The target was holo-[acyl-carrier-protein] synthase from Fibrobacterota, possibly a single domain of it: MIKGIGTDVVEIQRIEKMISNYGDLFLKKVFTEQEMAFCNRMAFPAPHFAGRWAAKEAFYKALPVSCQQHSFWKSIEIIPGEDGRKPVVRIIDEKLKEVLKGESVSSVHVSISHERSICTAVVIIE

The starting binder was a helical miniprotein of 65 residues: MEEARRELYNLMKWIMDNVPPSEARDKAFDALDAIVEKWAPQGDPEELISELMDLKLYLLQRYGR

Predicted structure:
Amino acid sequence: MIKGIGTDVVEIQRIEKMISNYGDLFLKKVFTEQEMAFCNRMAFPAPHFAGRWAAKEAFYKALPVSCQQHSFWKSIEIIPGEDGRKPVVRIIDEKLKEVLKGESVSSVHVSISHERSICTAVVIIE
Amino acid sequence: MEEARRELYNLMKWIMDNVPPSEARDKAFDALDAIVEKWAPQGDPEELISELMDLKLYLLQRYGR
Repeated sequence: MIKGIGTDVVEIQRIEKMISNYGDLFLKKVFTEQEMAFCNRMAFPAPHFAGRWAAKEAFYKALPVSCQQHSFWKSIEIIPGEDGRKPVVRIIDEKLKEVLKGESVSSVHVSISHERSICTAVVIIE
Repeated sequence: MEEARRELYNLMKWIMDNVPPSEARDKAFDALDAIVEKWAPQGDPEELISELMDLKLYLLQRYGR
């Protein structure tokens, strides 16, 4: 049974501006070291950072309300799946894991897409 | 220092524009005041910007568009 659905749309230029203005101060607050390492290997890192930003926003919106107070930007990370292309959500924060288990959440799904200047993400929590 | 003061003003304005006039807004301004009080004895502008960004990112998930 679906417990929640969340979507988010972000302009890549918004993320580019945050990186330009704040650099690692911004990046280290939002993204894990694994996420930064992956995105920085790409020819154009900003779209990949923007996609993960949108995914984290979509995840927050998809959460049961009781779980939202325990979720922060780095409570999850968006990593490559087995084939290196499909993203998966990895829950890092132990308190968030506990409350999700209490709400009988069994899985989290994410899809990220981008076109020219925008990224979109959809998260489904079951 | 000028950058830090600008970031403080920008966050105050963002809170007024985006967090509903409720207990939530009161708590957001209380958190902002606590950051400034904690920071003031040492006055390091990068520490202030860092703590303001923490608060901004927290509020963005809850009230951002």

The site was largely helical, running from target Y22, L25, F26, K29 and V30 to W53, Y60 and a loop bearing S71, F72 and W73. The binder met it mainly with helix 3, whose M53 and L57 lay against nonpolar surfaces while S50 and D54 engaged target K29. Every structure and binding outcome here was computed, and none was measured. Each variant was made from the best design so far, the incumbent, and compared with it.

## Variant 1: E7D

Computed against the incumbent, E7D was negative for binding. In helix 1, E7 had rested against target Y22 and hydrogen-bonded to it. Aspartate keeps the charge but is a methylene shorter, so it may have fallen short of that partner. No reliable pose emerged to check this, and E7 stayed.

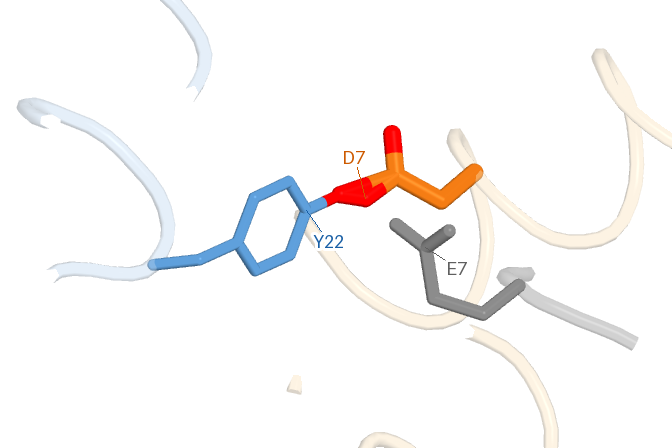
E7D beside target Y22, with the old side chain gray, the new one orange and target residues blue. These views use one predicted model apiece and draw its polar contacts as dashes; the text follows the consensus of the predictions, so the two can differ.

## Variant 2: Q61L

With Q61L, predicted binding came out weaker than for the incumbent. Q61, late in helix 3, had lain against target Y60 and W73. Leucine might seem suited to aromatic neighbors, but it branches earlier and lacks a polar tip, and either difference could have mattered. The variant could not be placed with confidence and was dropped.

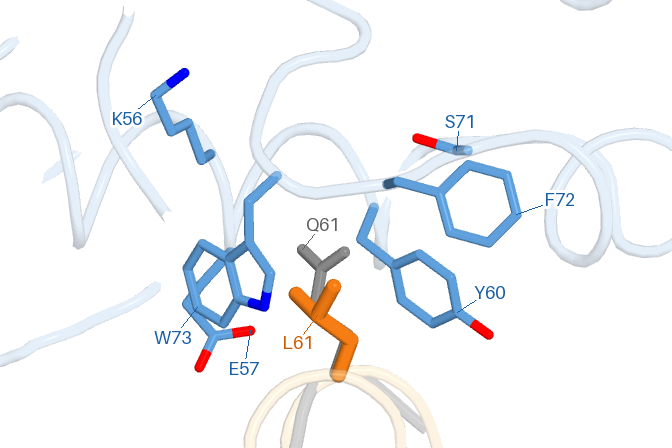
Q61L laid onto the earlier design's pose, among target K56, E57, Y60, S71, F72 and W73.

## Variant 3: R25P

The predicted effect of R25P was that binding became stronger. R25, in helix 2, had made no steady target contact, and proline only grazed target R14. The main changes lay elsewhere: binder D26 formed a salt bridge with target R14, and binder F29 settled against target R14 and M18. Meanwhile, binder E7 left target Y22 and binder M53 left target L25.

Proline restricts the backbone, and removing arginine took a positive charge away from the vicinity of target R14. Either could have helped helix 2 engage. This variant became the incumbent.

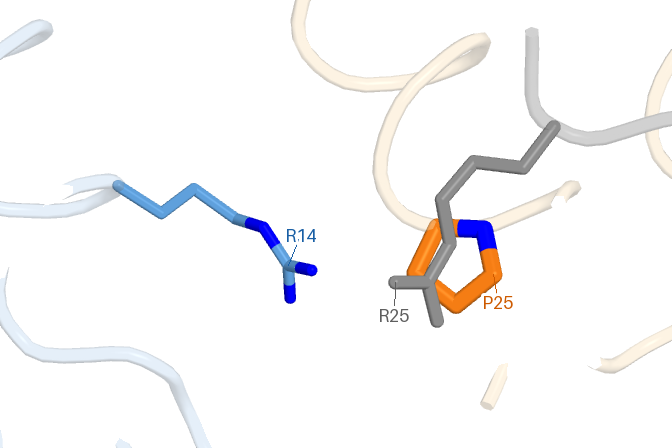
R25P near target R14, with the old binder laid onto the new pose.

## Variant 4: E46S

What happened with E46S was that predicted binding fell sharply. E46, in helix 3, had only brushed target L25, yet the serine variant yielded no dependable pose. So light a contact did not explain so large a loss, though serine's modest helix propensity may have contributed. E46 was retained.

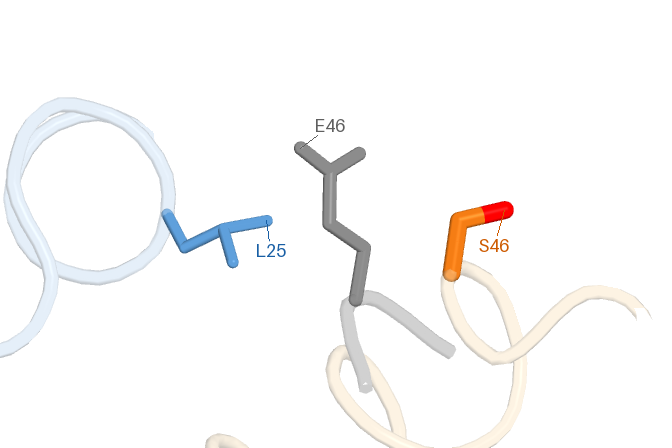
E46S beside target L25.

## Variant 5: K56F

Set against the incumbent, K56F was computed to be strongly positive for binding. Binder K56, in helix 3, had leaned on target M18, whereas phenylalanine hardly reached it. However, binder L32 now met target M18, binder V36 met target Y22, and binder R62 hydrogen-bonded to target Y60. Binder D30 lost a salt bridge to target K17, and binder D33 lost its packing with target Y22.

The benefit therefore seemed indirect: a nonpolar ring in place of a charge may have seated helix 2 better. F56 joined P25 in the incumbent.

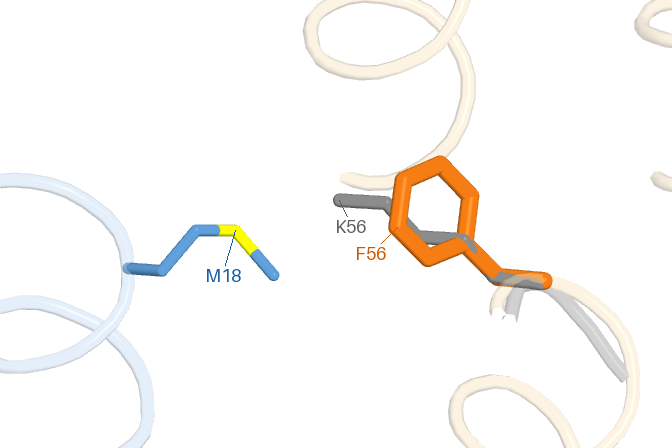
K56F near target M18.

## Variant 6: W14Y

With W14Y, modelled binding came out about equal to the incumbent's. Neither aromatic side chain at this helix 1 position made steady contact with the target, consistent with the exchange mattering little. W14 remained.

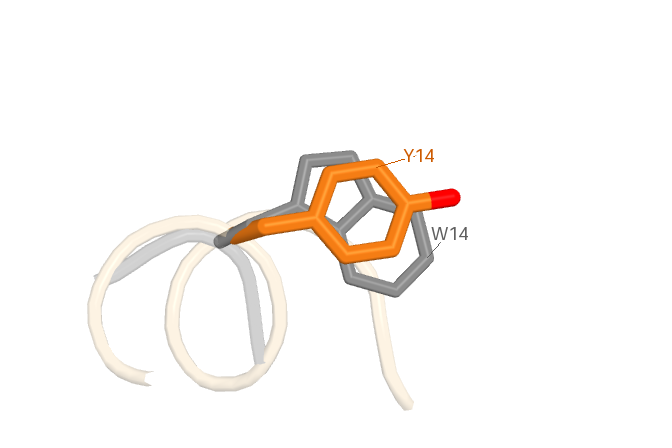
W14Y, with no target residue close enough to be drawn.

## Variant 7: L60A

L60A was expected to weaken binding. L60, in helix 3, had sat against the indole ring of target W53, but alanine lost that contact and merely skimmed target E57. Binder D30 gained a salt bridge to target R14, while binder D33 lost one to target K17 and binder R62 lost its hydrogen bond to target Y60. A methyl group was probably too small to cover the ring, and leucine was kept.

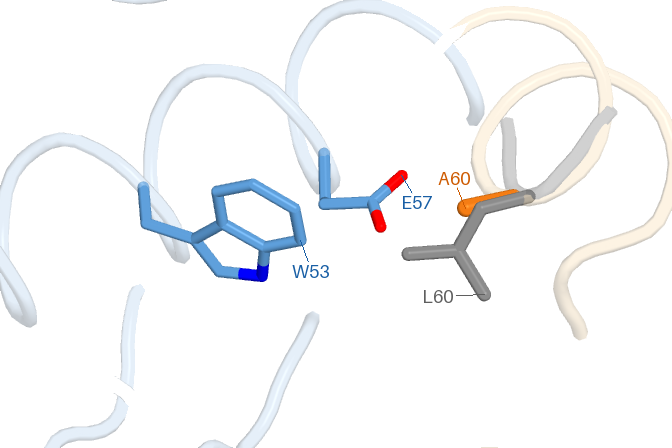
L60A near target W53 and E57.

## Variant 8: L57Y

Under L57Y, predicted binding dropped steeply. L57, in helix 3, had nestled among target K29, V30, W53 and W73, with a backbone hydrogen bond to W73. Tyrosine lay against only target F72 and W73, and the hydrogen bond was gone. Its long, rigid ring apparently could not fit the recess that leucine filled. The incumbent stood.

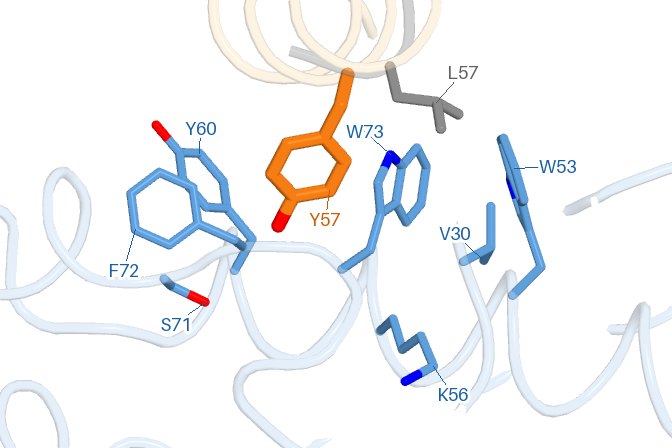
L57Y among target V30, W53, K56, Y60, S71, F72 and W73.

## Variant 9: F29M, D33E, E46A, Q61E

Computed together against the incumbent, F29M, D33E, E46A and Q61E were negative for binding. In helix 2, M29 kept phenylalanine's contacts with target R14 and M18 but not W53. E33 only grazed target Y22, losing aspartate's hydrogen bond to it and a salt bridge to target K17. In helix 3, A46 loosened the packing E46 had by then made with target L25, while E61 stayed against target Y60 and W73.

Binder P25, F56 and L57 gained packing, but the contacts that L32, V36 and R62 had acquired with K56F disappeared. A poorer seat for helix 2 was plausible, although no single replacement could be blamed. None was kept.

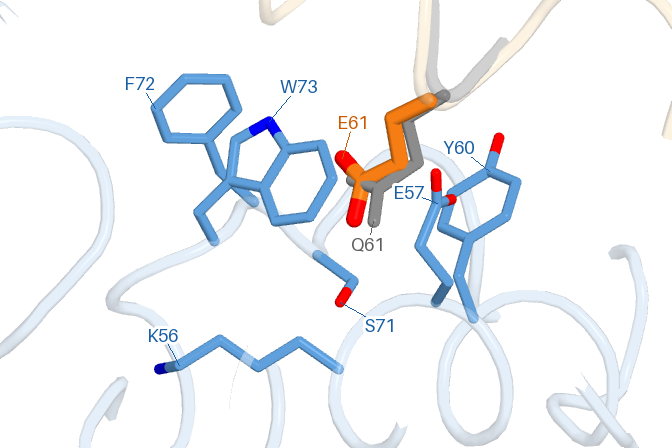
Q61E among target K56, E57, Y60, S71, F72 and W73.

## Variant 10: P25Y, E46K, L60I, R62M

With P25Y, E46K, L60I and R62M, predicted binding came out level with the incumbent's. Y25 extended along target R14 and hydrogen-bonded to target W53 and E57. I60 preserved the contact with target W53, and binder F56 drew closer to target M18. Conversely, K46 scarcely met target L25, and M62 only brushed target Y60, lacking arginine's hydrogen bonds to Y60 and the target S71 backbone. Gains and losses may have cancelled, and the incumbent was unchanged.

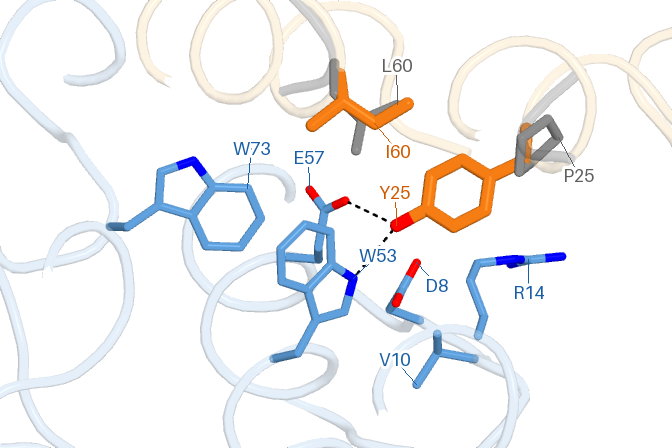
P25Y and L60I with target D8, V10, R14, W53, E57 and W73.

## Variant 11: N10D, I35V, Q61R, Y63F

The expected effect of N10D, I35V, Q61R and Y63F was that binding became neither stronger nor weaker. Binder positions 10, 35 and 63 had no steady target contact before or after. R61 remained against target Y60 and W73, adding a salt bridge to target E57 and hydrogen bonds to the backbone of target K56 and S71. Binder D33 lost its bridge to target K17, and binder R62 its hydrogen bond to target Y60. New polar contacts must repay the cost of shedding water, which may have limited their value. The set was not adopted.

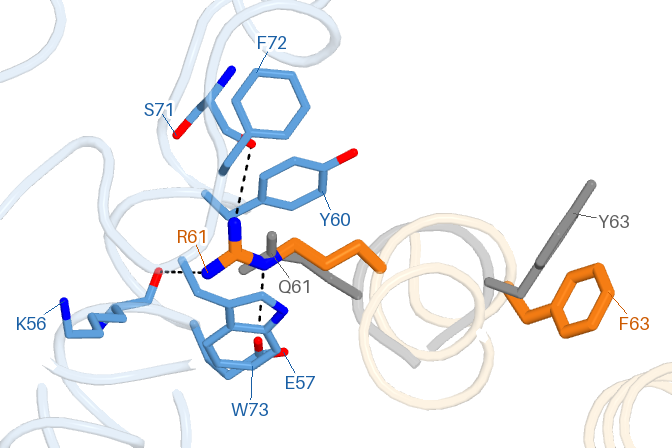
Q61R and Y63F with target K56, E57, Y60, S71, F72 and W73.

## Variant 12: D54N

When D54N was introduced, modelled binding stayed put. In helix 3, the salt bridge from D54 to target K29 became a hydrogen bond, and the packing between them survived. Binder R62 lost its hydrogen bond to target Y60. A neutral acceptor of the same size seemed adequate for this lysine, but D54 was retained.

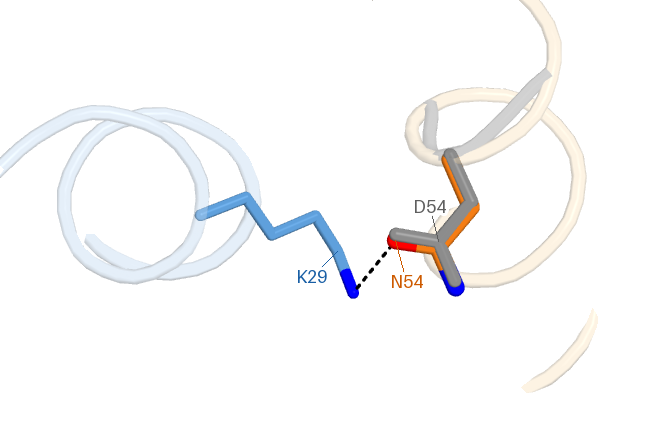
D54N beside target K29.

## Variant 13: D30A, I49H, D54Q, R62V

Relative to the incumbent, D30A, I49H, D54Q and R62V were computed to be strongly negative for binding. A30 gave up a faint contact with target K17. In helix 3, I49 had spanned target Y22 and L25, whereas the more polar histidine met only L25. Q54 traded the salt bridge to target K29 for a hydrogen bond and, like binder L57, reached target F72. V62 lost arginine's hydrogen bonds and hardly touched target Y60.

Binder D33 also parted from target K17, and binder E46 from target L25. Losses at both ends of helix 3 may have added up, but their shares could not be separated. All four replacements were discarded.

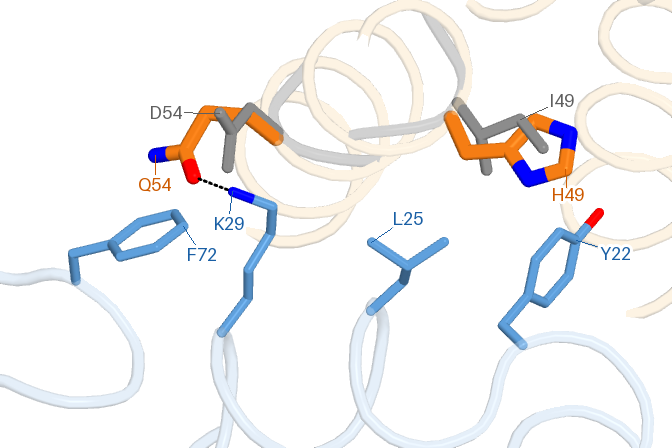
D54Q and I49H with target Y22, L25, K29 and F72.

## Variant 14: M1N, K13L, A34R, L48I

With M1N, K13L, A34R and L48I, predicted binding came out stronger than for the incumbent. These positions lay at the N terminus and in helices 1, 2 and 3, respectively, and none steadily touched the target before or after. Binder D33 even lost its salt bridge to target K17, so the contacts did not account for the gain. An effect on the binder's own fold was possible. All four entered the incumbent together.

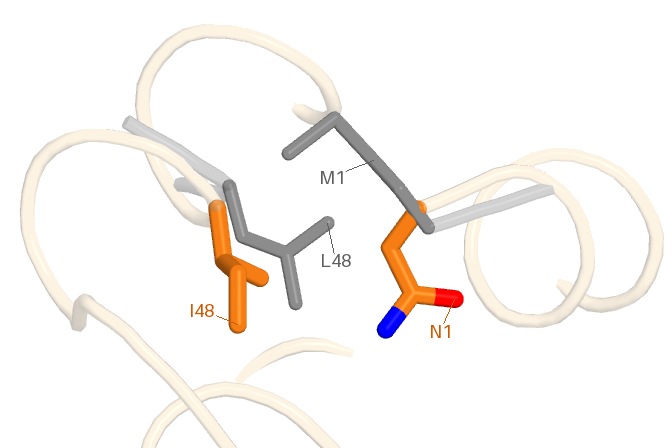
M1N and L48I, with no target residue close enough to be drawn.

## Variant 15: I49Y

I49Y was expected to make binding much weaker. Like histidine before it, tyrosine kept the contact with target L25 but lost that with target Y22. Here the replacement stood alone, strengthening the inference that compact, branched isoleucine fitted between these residues better than a flat ring. I49 stayed.

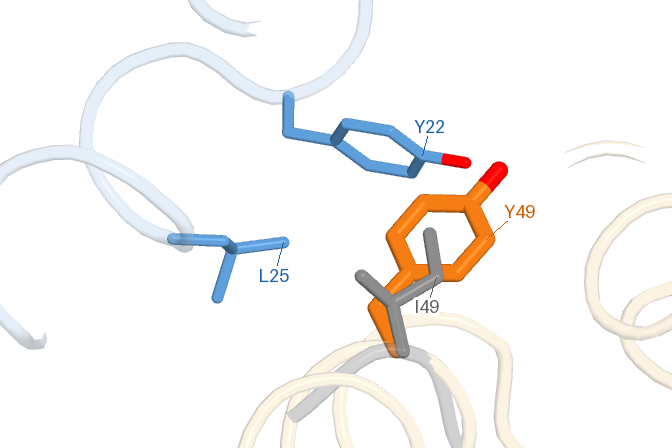
I49Y beside target Y22 and L25.

## Variant 16: V36Y

With V36Y in place, predicted binding went down. Both valine and tyrosine at this helix 2 position rested against target Y22, so the contacts offered no clear explanation. The larger ring may have been harder to accommodate. V36 was kept.

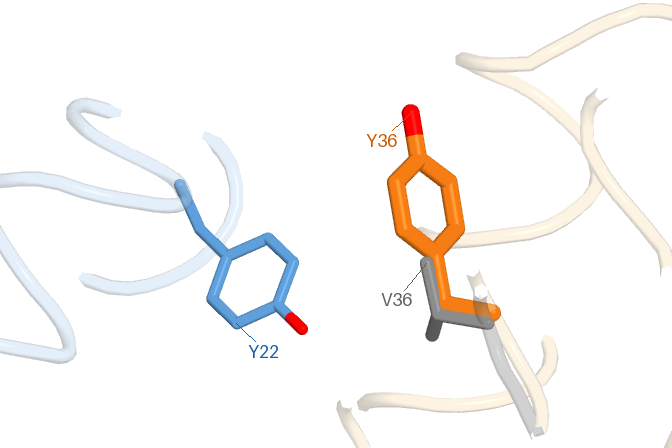
V36Y beside target Y22.

## The resulting design

The best design was variant 14, carrying M1N, K13L, R25P, A34R, L48I and K56F. It had a confidently modelled interface and was predicted to bind far better than the starting design.

Its sequence was: NEEARRELYNLMLWIMDNVPPSEAPDKAFDALDRIVEKWAPQGDPEEIISELMDLFLYLLQRYGR

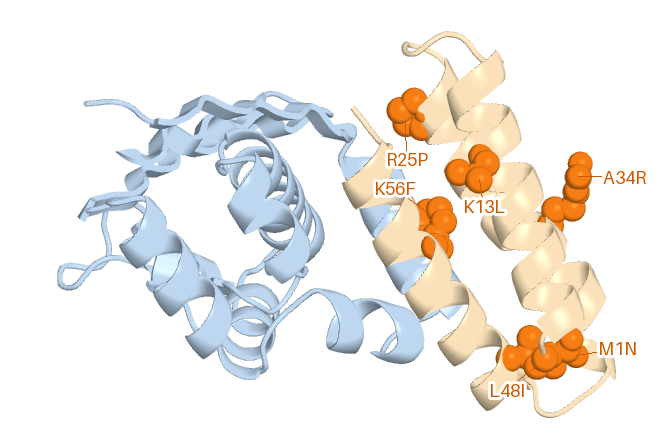
The final complex, with the target pale blue, the binder pale orange and side chains that differ from the start as orange spheres.

## What the target favored

The predictions favored a nonpolar face spread over two binder helices. On helix 3, L57 filled the recess formed by target K29, V30, W53 and W73, and M53 lay against target M18, Y22, F26 and K29. I49 spanned target Y22 and L25, while position 60 suited a side chain large enough to reach target W53. On helix 2, aromatic F29 covered target R14, M18 and W53, with aliphatic L32 and V36 extending the face to target Y22. P25 and F56 appeared to support this arrangement indirectly.

Polar binder residues bordered that face: D26 paired with target R14, D33 with target Y22, S50 and D54 with target K29, and R62 with the target S71 backbone. Asparagine also served at binder position 54, and long, polar-tipped side chains at 61 stayed against target Y60 and W73. The salt bridge to target K17 appeared dispensable.

The predictions disfavored tyrosine at binder positions 49 and 57 and, less severely, at 36. They also argued against alanine at 60 and, on less certain structural grounds, serine at 46, leucine at 61 and aspartate at 7 in the starting design.